# Mutating a minibinder against a Microbacterium YlxR family protein

Target, a YlxR family protein from Microbacterium: MEPVRTCVGCRTRAPRTALIRVVSRGLELVIDERKAAPGRGAWLHPSRECAENALRRRAFGRALRVSGPLDTQTFEEWLNGYGNKVNGSK

Starting minibinder, 75 residues: QRYNLSAESIKTIIDKYGNYMDDGFTTELKQKATTASRNDATAEAFFRDIADDIGGDDEEIGESYYNEIISYALQ

Computed backbone of the complex, before any changes:
């Protein structure tokens, strides 16, 4: 049986390989690219729709069980840069 | 004591739900499994943690899995 997770944006189950893992570090929301950081993680389709839905619903704080204001600025910057990957500060 | 928990029964529960749980949470579960069988309260907190992880932010999914785990543990 393949590993599945629940996307916090659309609330459907999807294969782990189709999702990104997001964690809190302190009170900051960060993407866990290695999918190995300790503690709780929230899972999300890497799509603008799912990311915006999760932010709008404040789903990350609930899924991560964080009881304080969660800083989503770094995550939002990643979202706004989606498709505009680094073009080489060289 | 309501639950017949041991290290083996804890491992069985982890294995049963492992494909639905968050990767980093599995490491946390291993640390908690040592204390999970101590009494009914620690067992139920352990079951709640599993269910909540599976449900993410969906309380209905989480509660459904909690009830299933409780039923399994009471066998």
């Amino acid at each position: 049986m393949e590993p599945v997770r629940t996307c916090v944006g659309c609330r459907t189950r999807a294969p782990r390989t189709a999702l990104i893992r997001v964690v809190s570090r302190g009170l900051e929301l960060v993407i866990d690219e290695r999918k190995a950081a300790p503690g709780r993680g929230a899972w999300l389709h890497p799509s603008r729709e799912c990311a915006e839905n999760a932010l709008r619903r404040r789903a990350f704080g609930r899924a991560l069980r964080v009881s304080g204001p969660l800083d989503t600025q770094t995550f939002e910057e990643w979202l706004n840069g989606y498709g505009n990957k680094v073009n080489g500060s060289k | 004591q309501r639950y017949n928990l041991s290290a083996e029964s804890i491992k069985t529960i982890i294995d049963k739900y492992g494909n639905y749980m968050d990767d980093g949470f599995t490491t946390e579960l291993k640390q908690k499994a040592t204390t999970a069988s101590r009494n009914d309260a620690t067992a139920e907190a352990f079951f709640r943690d599993i269910a909540d992880d599976i449900g993410g932010d969906d309380e209905e999914i989480g509660e459904s899995y909690y009830n299933e785990i409780i039923s399994y543990a009471l066998q």

The target site was rich in arginine: R5, R11, R13 and R21 on strands, R16, R57 and R62 on helices, and R40 and R65 in loops. Among them lay the strand residues V4, T6 and W43. The binder met this surface mainly with two stretches, N19 to F25 and D52 to D58.

Nothing was tested at the bench; all structures and effects on binding are a model's predictions. Each trial mutated the current lead, the best design so far, which at first was the starting binder.

## 1. Y20→F + G24→D

Engineered into the current lead, Y20→F + G24→D was predicted to loosen binding. Loop residue Y20 had rested against target M1 and V4, while G24 in helix 2 only grazed target R21 and G39. With a hydroxyl removed and a carboxylate added, the binder could not be placed reliably, and neither mutation could be singled out.

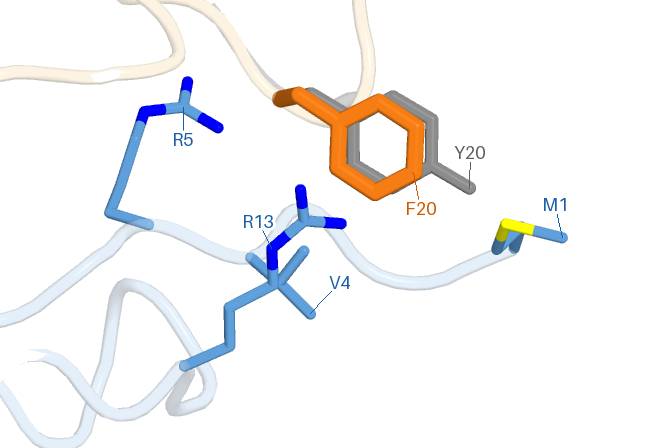
Y20→F near target M1, V4, R5 and R13, with the old side chain gray, the new one orange and target residues blue. Each close-up shows one of several predicted models, with close polar atoms joined by dashes; the text counts only contacts that most of the models share.

## 2. D49→E + I54→Y

The takeaway for D49→E + I54→Y was that predicted binding deteriorated. Both positions lay in helix 3, where D49 had no stable partner and I54 hydrogen-bonded through its backbone to target T6. The longer acid and bulky ring left the docking uncertain, so contacts offered no explanation.

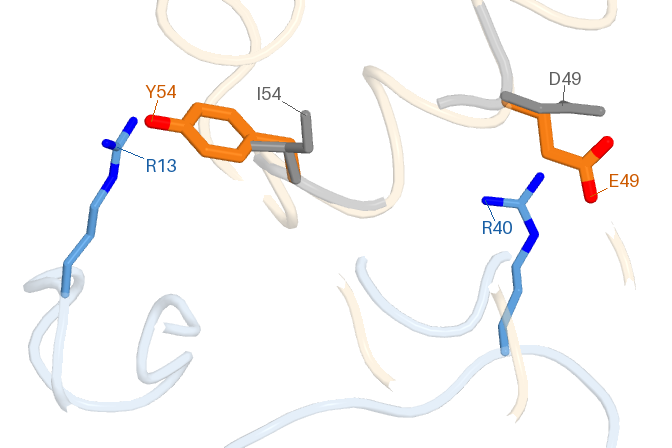
D49→E + I54→Y, overlaid on the earlier pose, near target R13 and R40.

## 3. G24→D + F25→Y

G24→D + F25→Y rendered the binder less potent than the current lead, as modelled. F25 in helix 2 had lain against target R40, and the variant found no dependable placement. G24→D was shared with trial 1, making it a suspect, though it was not isolated.

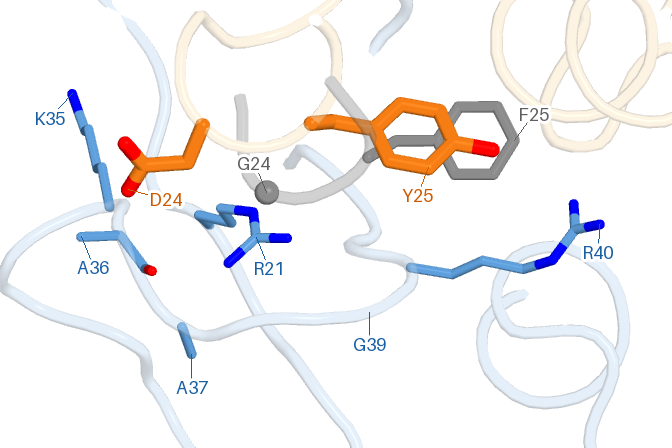
G24→D + F25→Y, overlaid on the earlier pose, near target R21, K35, G39 and R40.

## 4. D22→H

In the presence of D22→H, computed binding appeared diminished. Loop residue D22 had formed a salt bridge with target R21 and hydrogen bonds to target W43 and the G41 backbone. The variant had no clear bound position, probably because a largely neutral ring could not replace a compact carboxylate serving several partners.

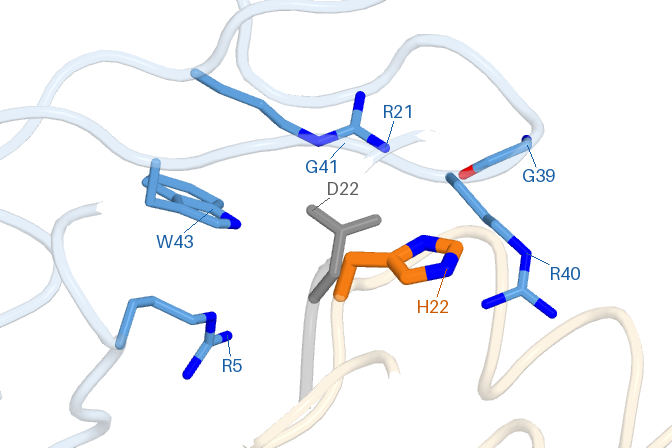
D22→H, overlaid on the earlier pose, near target R21, G41 and W43.

## 5. D49→E + I54→K

Built into the current lead, D49→E + I54→K was expected to weaken binding. No trustworthy complex emerged to show whether position 54 kept its backbone bond to target T6. Lysine may have been unwelcome near so many arginines, but its effect could not be separated from that of D49→E.

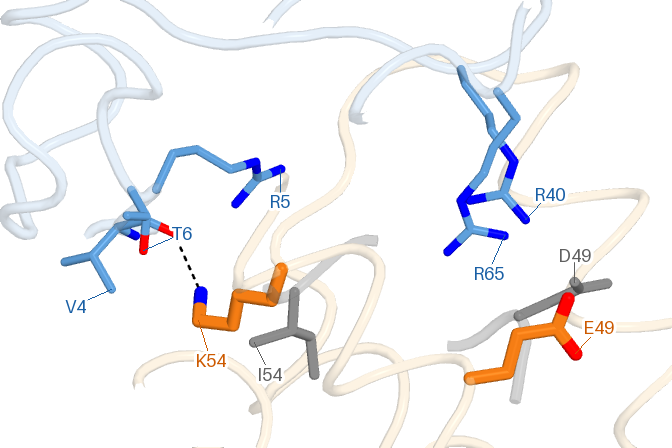
D49→E + I54→K near target V4, R5, T6, R40 and R65.

## 6. D57→G

For D57→G, the upshot was that predicted binding improved greatly. The binder's loop residue D57 had formed salt bridges with target R57 and R62 and leaned on target A59. Glycine traded these for a backbone hydrogen bond to R62. Elsewhere, binder D49 and E60 gained salt bridges to target R65 and R11, respectively, although binder N19 stopped touching target P3 and binder K32 approached the like-charged target R40.

Glycine's backbone freedom may have let neighboring acids settle more favorably, outweighing the lost salt bridges. This variant became the current lead.

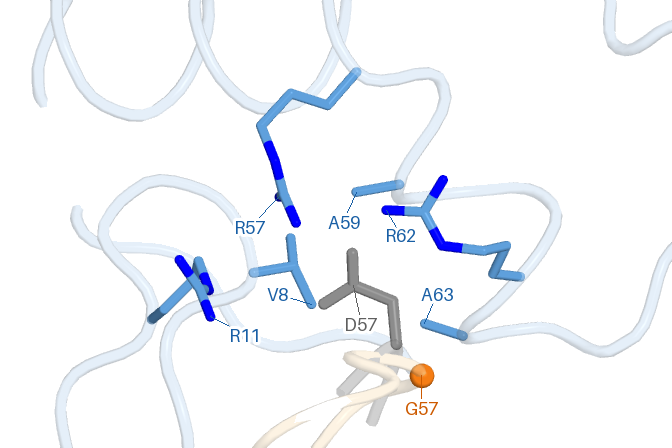
Binder D57→G near target R11, R57, A59 and R62.

## 7. F25→D

By prediction, F25→D made the binder far less potent than the current lead. The ring had packed against target R40, whereas aspartate merely brushed target P38. Binder N19 and Y20 also lost their contacts with target M1. Arginine offers a flat face as well as a charge, and R40 seemed to suit an aromatic partner here.

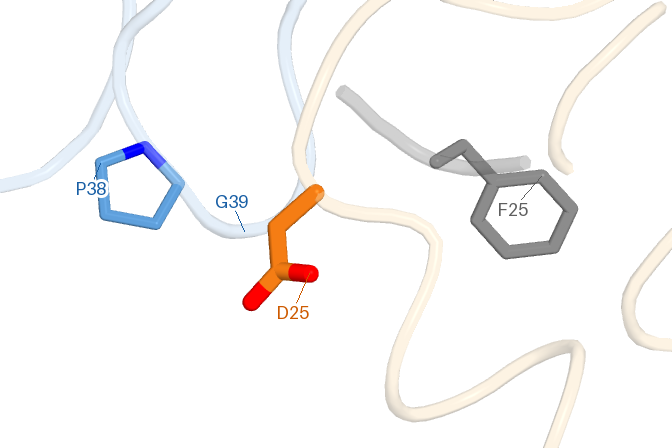
F25→D near target P38 and G39, with the old binder overlaid on the new pose.

## 8. D22→N

With D22→N present, modelled binding appeared sharply diminished. Asparagine keeps aspartate's size and can hydrogen-bond, yet the variant could not be docked with confidence. This suggested that the site formed by target R21, G41 and W43 needed the charged carboxylate itself.

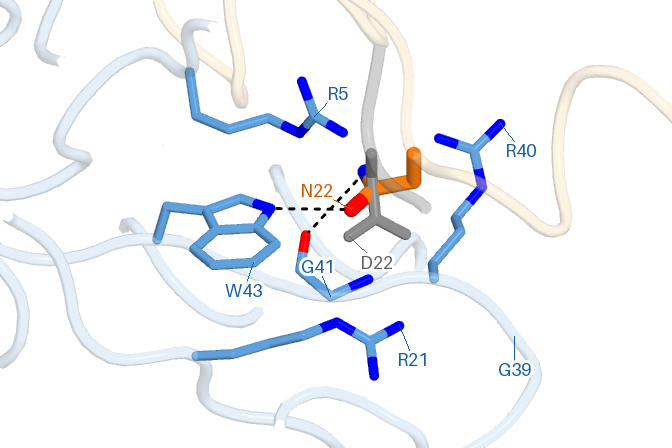
D22→N near target R5, R21, G41 and W43.

## 9. D23→K + T26→A

Introduced into the current lead, D23→K + T26→A loosened predicted binding greatly. In helix 2, D23 had bridged to target R5 and R16, while T26 had no lasting contact. The variant lacked a reliable pose. Reversing the charge beside those arginines was the likelier cause, though T26→A may have contributed.

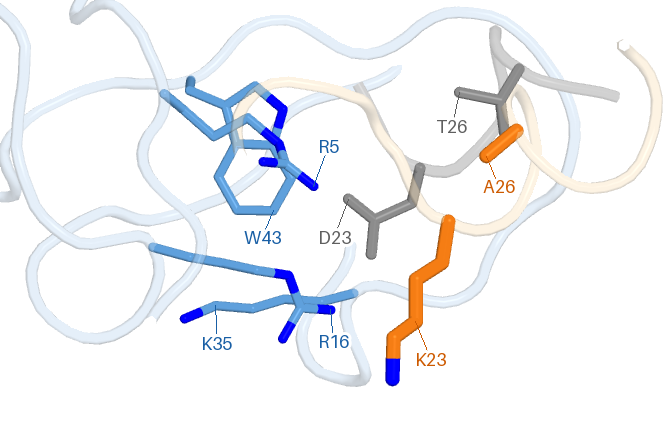
D23→K + T26→A near target R5, R16, K35 and W43.

## 10. D23→Y + E60→Y

The verdict on D23→Y + E60→Y was that computed binding deteriorated badly. Y23 still lay against target R16 but could not make the salt bridges, and Y60 in helix 4 gave up the bridge to target R11. Binder D22 also lost its hold on target G41. Packing apparently could not repay the lost charge pairs, though each mutation's share was unresolved.

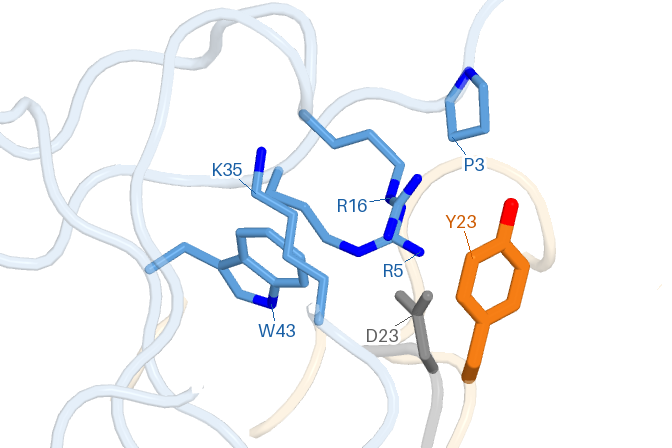
D23→Y near target R5, R16 and W43.

## 11. D23→F

D23→F was predicted to leave the binder much less potent than the current lead. Phenylalanine offered no charge to target R5 and R16, and no convincing complex formed in the model. As a lone mutation, it showed that position 23 mattered in itself.

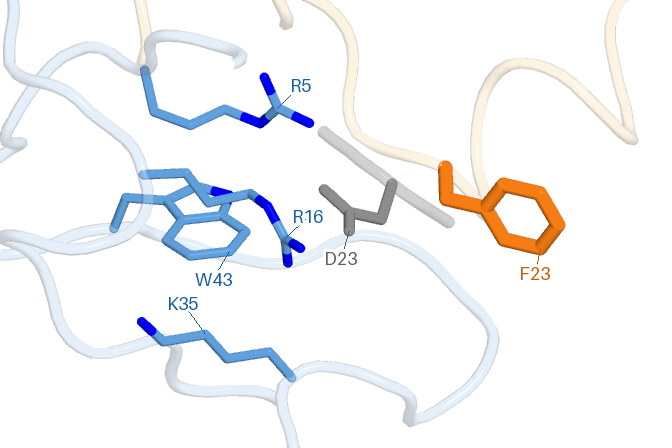
D23→F near target R5, R16, K35 and W43.

## 12. I54→L

In the presence of I54→L, predicted binding appeared reduced. The backbone bond to target T6 survived. Farther away, binder N19 moved its hydrogen bond from the backbone of target M1 to that of E2, and binder Y20 lost contact with M1. Different side-chain branching may have altered the binder's seating, but local contacts did not explain the decline.

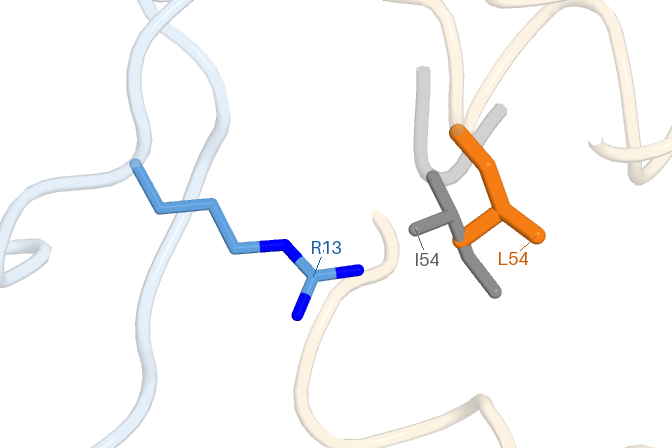
I54→L near target R13.

## 13. Y20→E + E28→D

Engineered into the current lead, Y20→E + E28→D was predicted to tighten binding greatly. Position 20 left target M1 and V4 to lie along target R13 and form a salt bridge with it. In helix 2, E28 had paired with target R40, whereas the shorter D28 only skimmed target G39. Binder K32 also no longer sat close to R40.

The new charge pair and the eased repulsion could both have helped, so neither mutation earned sole credit. Both were carried forward with D57→G as the current lead.

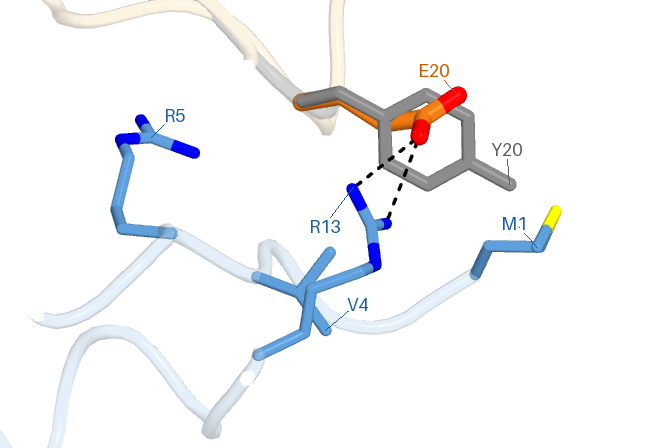
Y20→E near target M1, V4, R5 and R13.

## 14. D28→T + G57→Y

The takeaway for D28→T + G57→Y was that modelled binding fell steeply. Both positions had only glancing contacts by now, D28 with target G39 and G57 with target R62 and A63, yet the variant's placement was uncertain. Tyrosine may have crowded or constrained the loop, although losing the acid at position 28 could also have mattered.

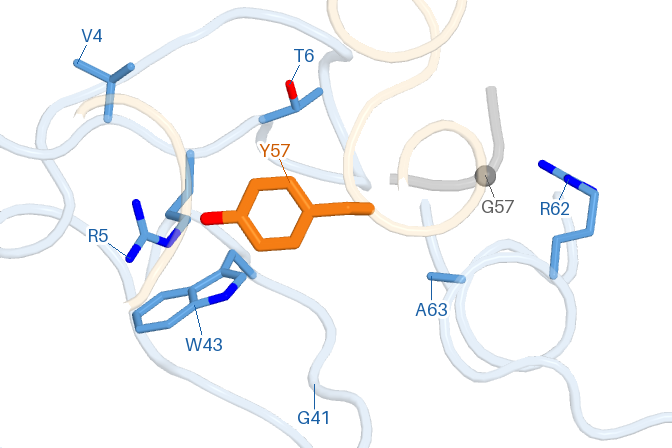
G57→Y, overlaid on the earlier pose, with target T6, W43, R62 and A63.

## 15. G55→D + G57→D

G55→D + G57→D was expected to render the binder far less potent than the current lead. D55, at the end of helix 3, gained a hydrogen bond to target T6 and a salt bridge to target R13. The restored D57 met target V8 and R40 instead of its original partners. However, the pose shifted: binder N19 lost its backbone bonds to target V4 and R5, and binder E20 no longer lay along R13. The new salt bridges seemingly came at the cost of a better overall fit.

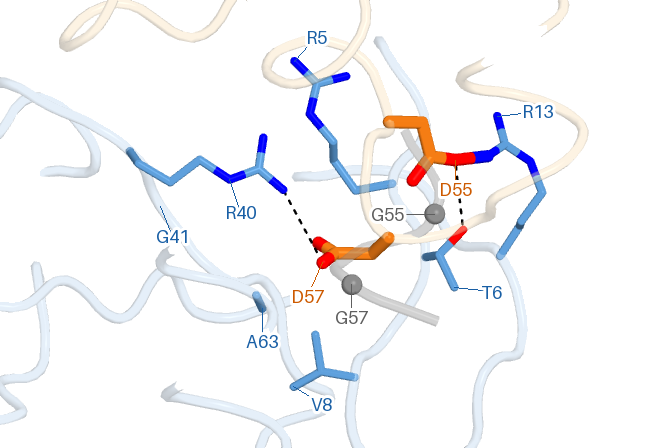
G55→D + G57→D near target T6, V8, R13 and R40.

## 16. D22→A

With D22→A in place, computed binding appeared greatly diminished. A methyl group could make none of the polar bonds to target R21, G41 and W43, and the model settled on no firm pose. Like histidine and asparagine, alanine pointed to a need for the carboxylate.

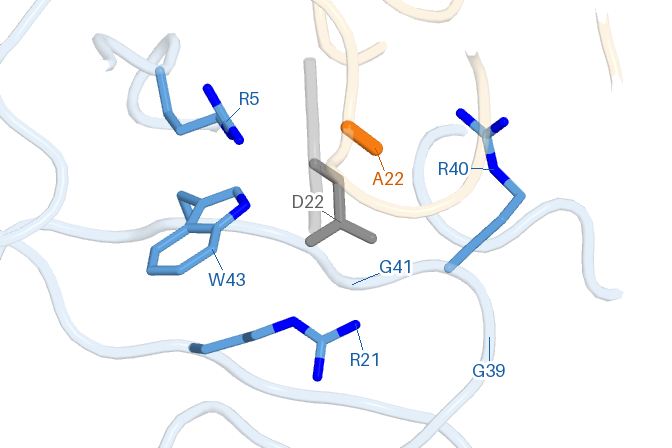
D22→A near target R21, G41 and W43.

## 17. D23→W

Placed in the current lead, D23→W weakened predicted binding severely. The variant could not be positioned reliably. As with the other aromatics tried here, the likely problem was a bulky, neutral ring where target R5 and R16 had shared a small acid.

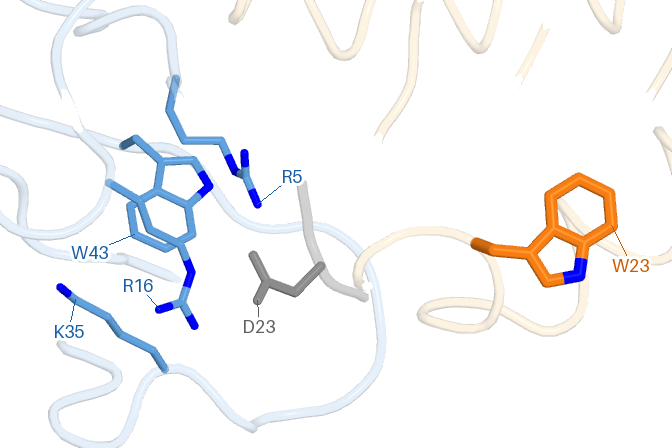
D23→W, overlaid on the earlier pose, near target R5, R16, K35 and W43.

## The final design

The best design came from trial 13. It carried Y20→E + E28→D + D57→G, had a confidently modelled interface, and was predicted to bind far better than the start.

Final sequence: QRYNLSAESIKTIIDKYGNEMDDGFTTDLKQKATTASRNDATAEAFFRDIADDIGGGDEEIGESYYNEIISYALQ

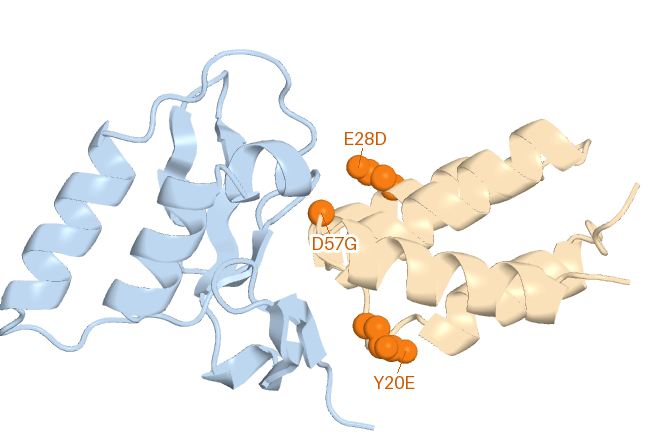
The whole final complex, with the target pale blue, the binder pale orange and side chains that differ from the start as orange spheres.

## What this target wants

The predictions favored acids placed precisely against the target's arginines. The clearest cases were binder D22, facing target R21, G41 and W43, and binder D23, facing target R5 and R16. Every variant that replaced either fared worse. Around them, the final binder paired E20 with target R13, D49 with target R40 and R65, D52 with target R65, and D58 with target R11.

They also favored phenylalanine at binder position 25 against target R40, isoleucine over leucine at 54, and glycine at 57. Backbone hydrogen bonds from binder N19, M21 and I54 held the target's V4 to T6 strand, and binder Y65 hydrogen-bonded to target R13.

The changes to avoid were neutral or positive side chains in place of D22 or D23, an acid in place of F25, and extra charge pairs that pulled the binder's backbone out of register with that strand.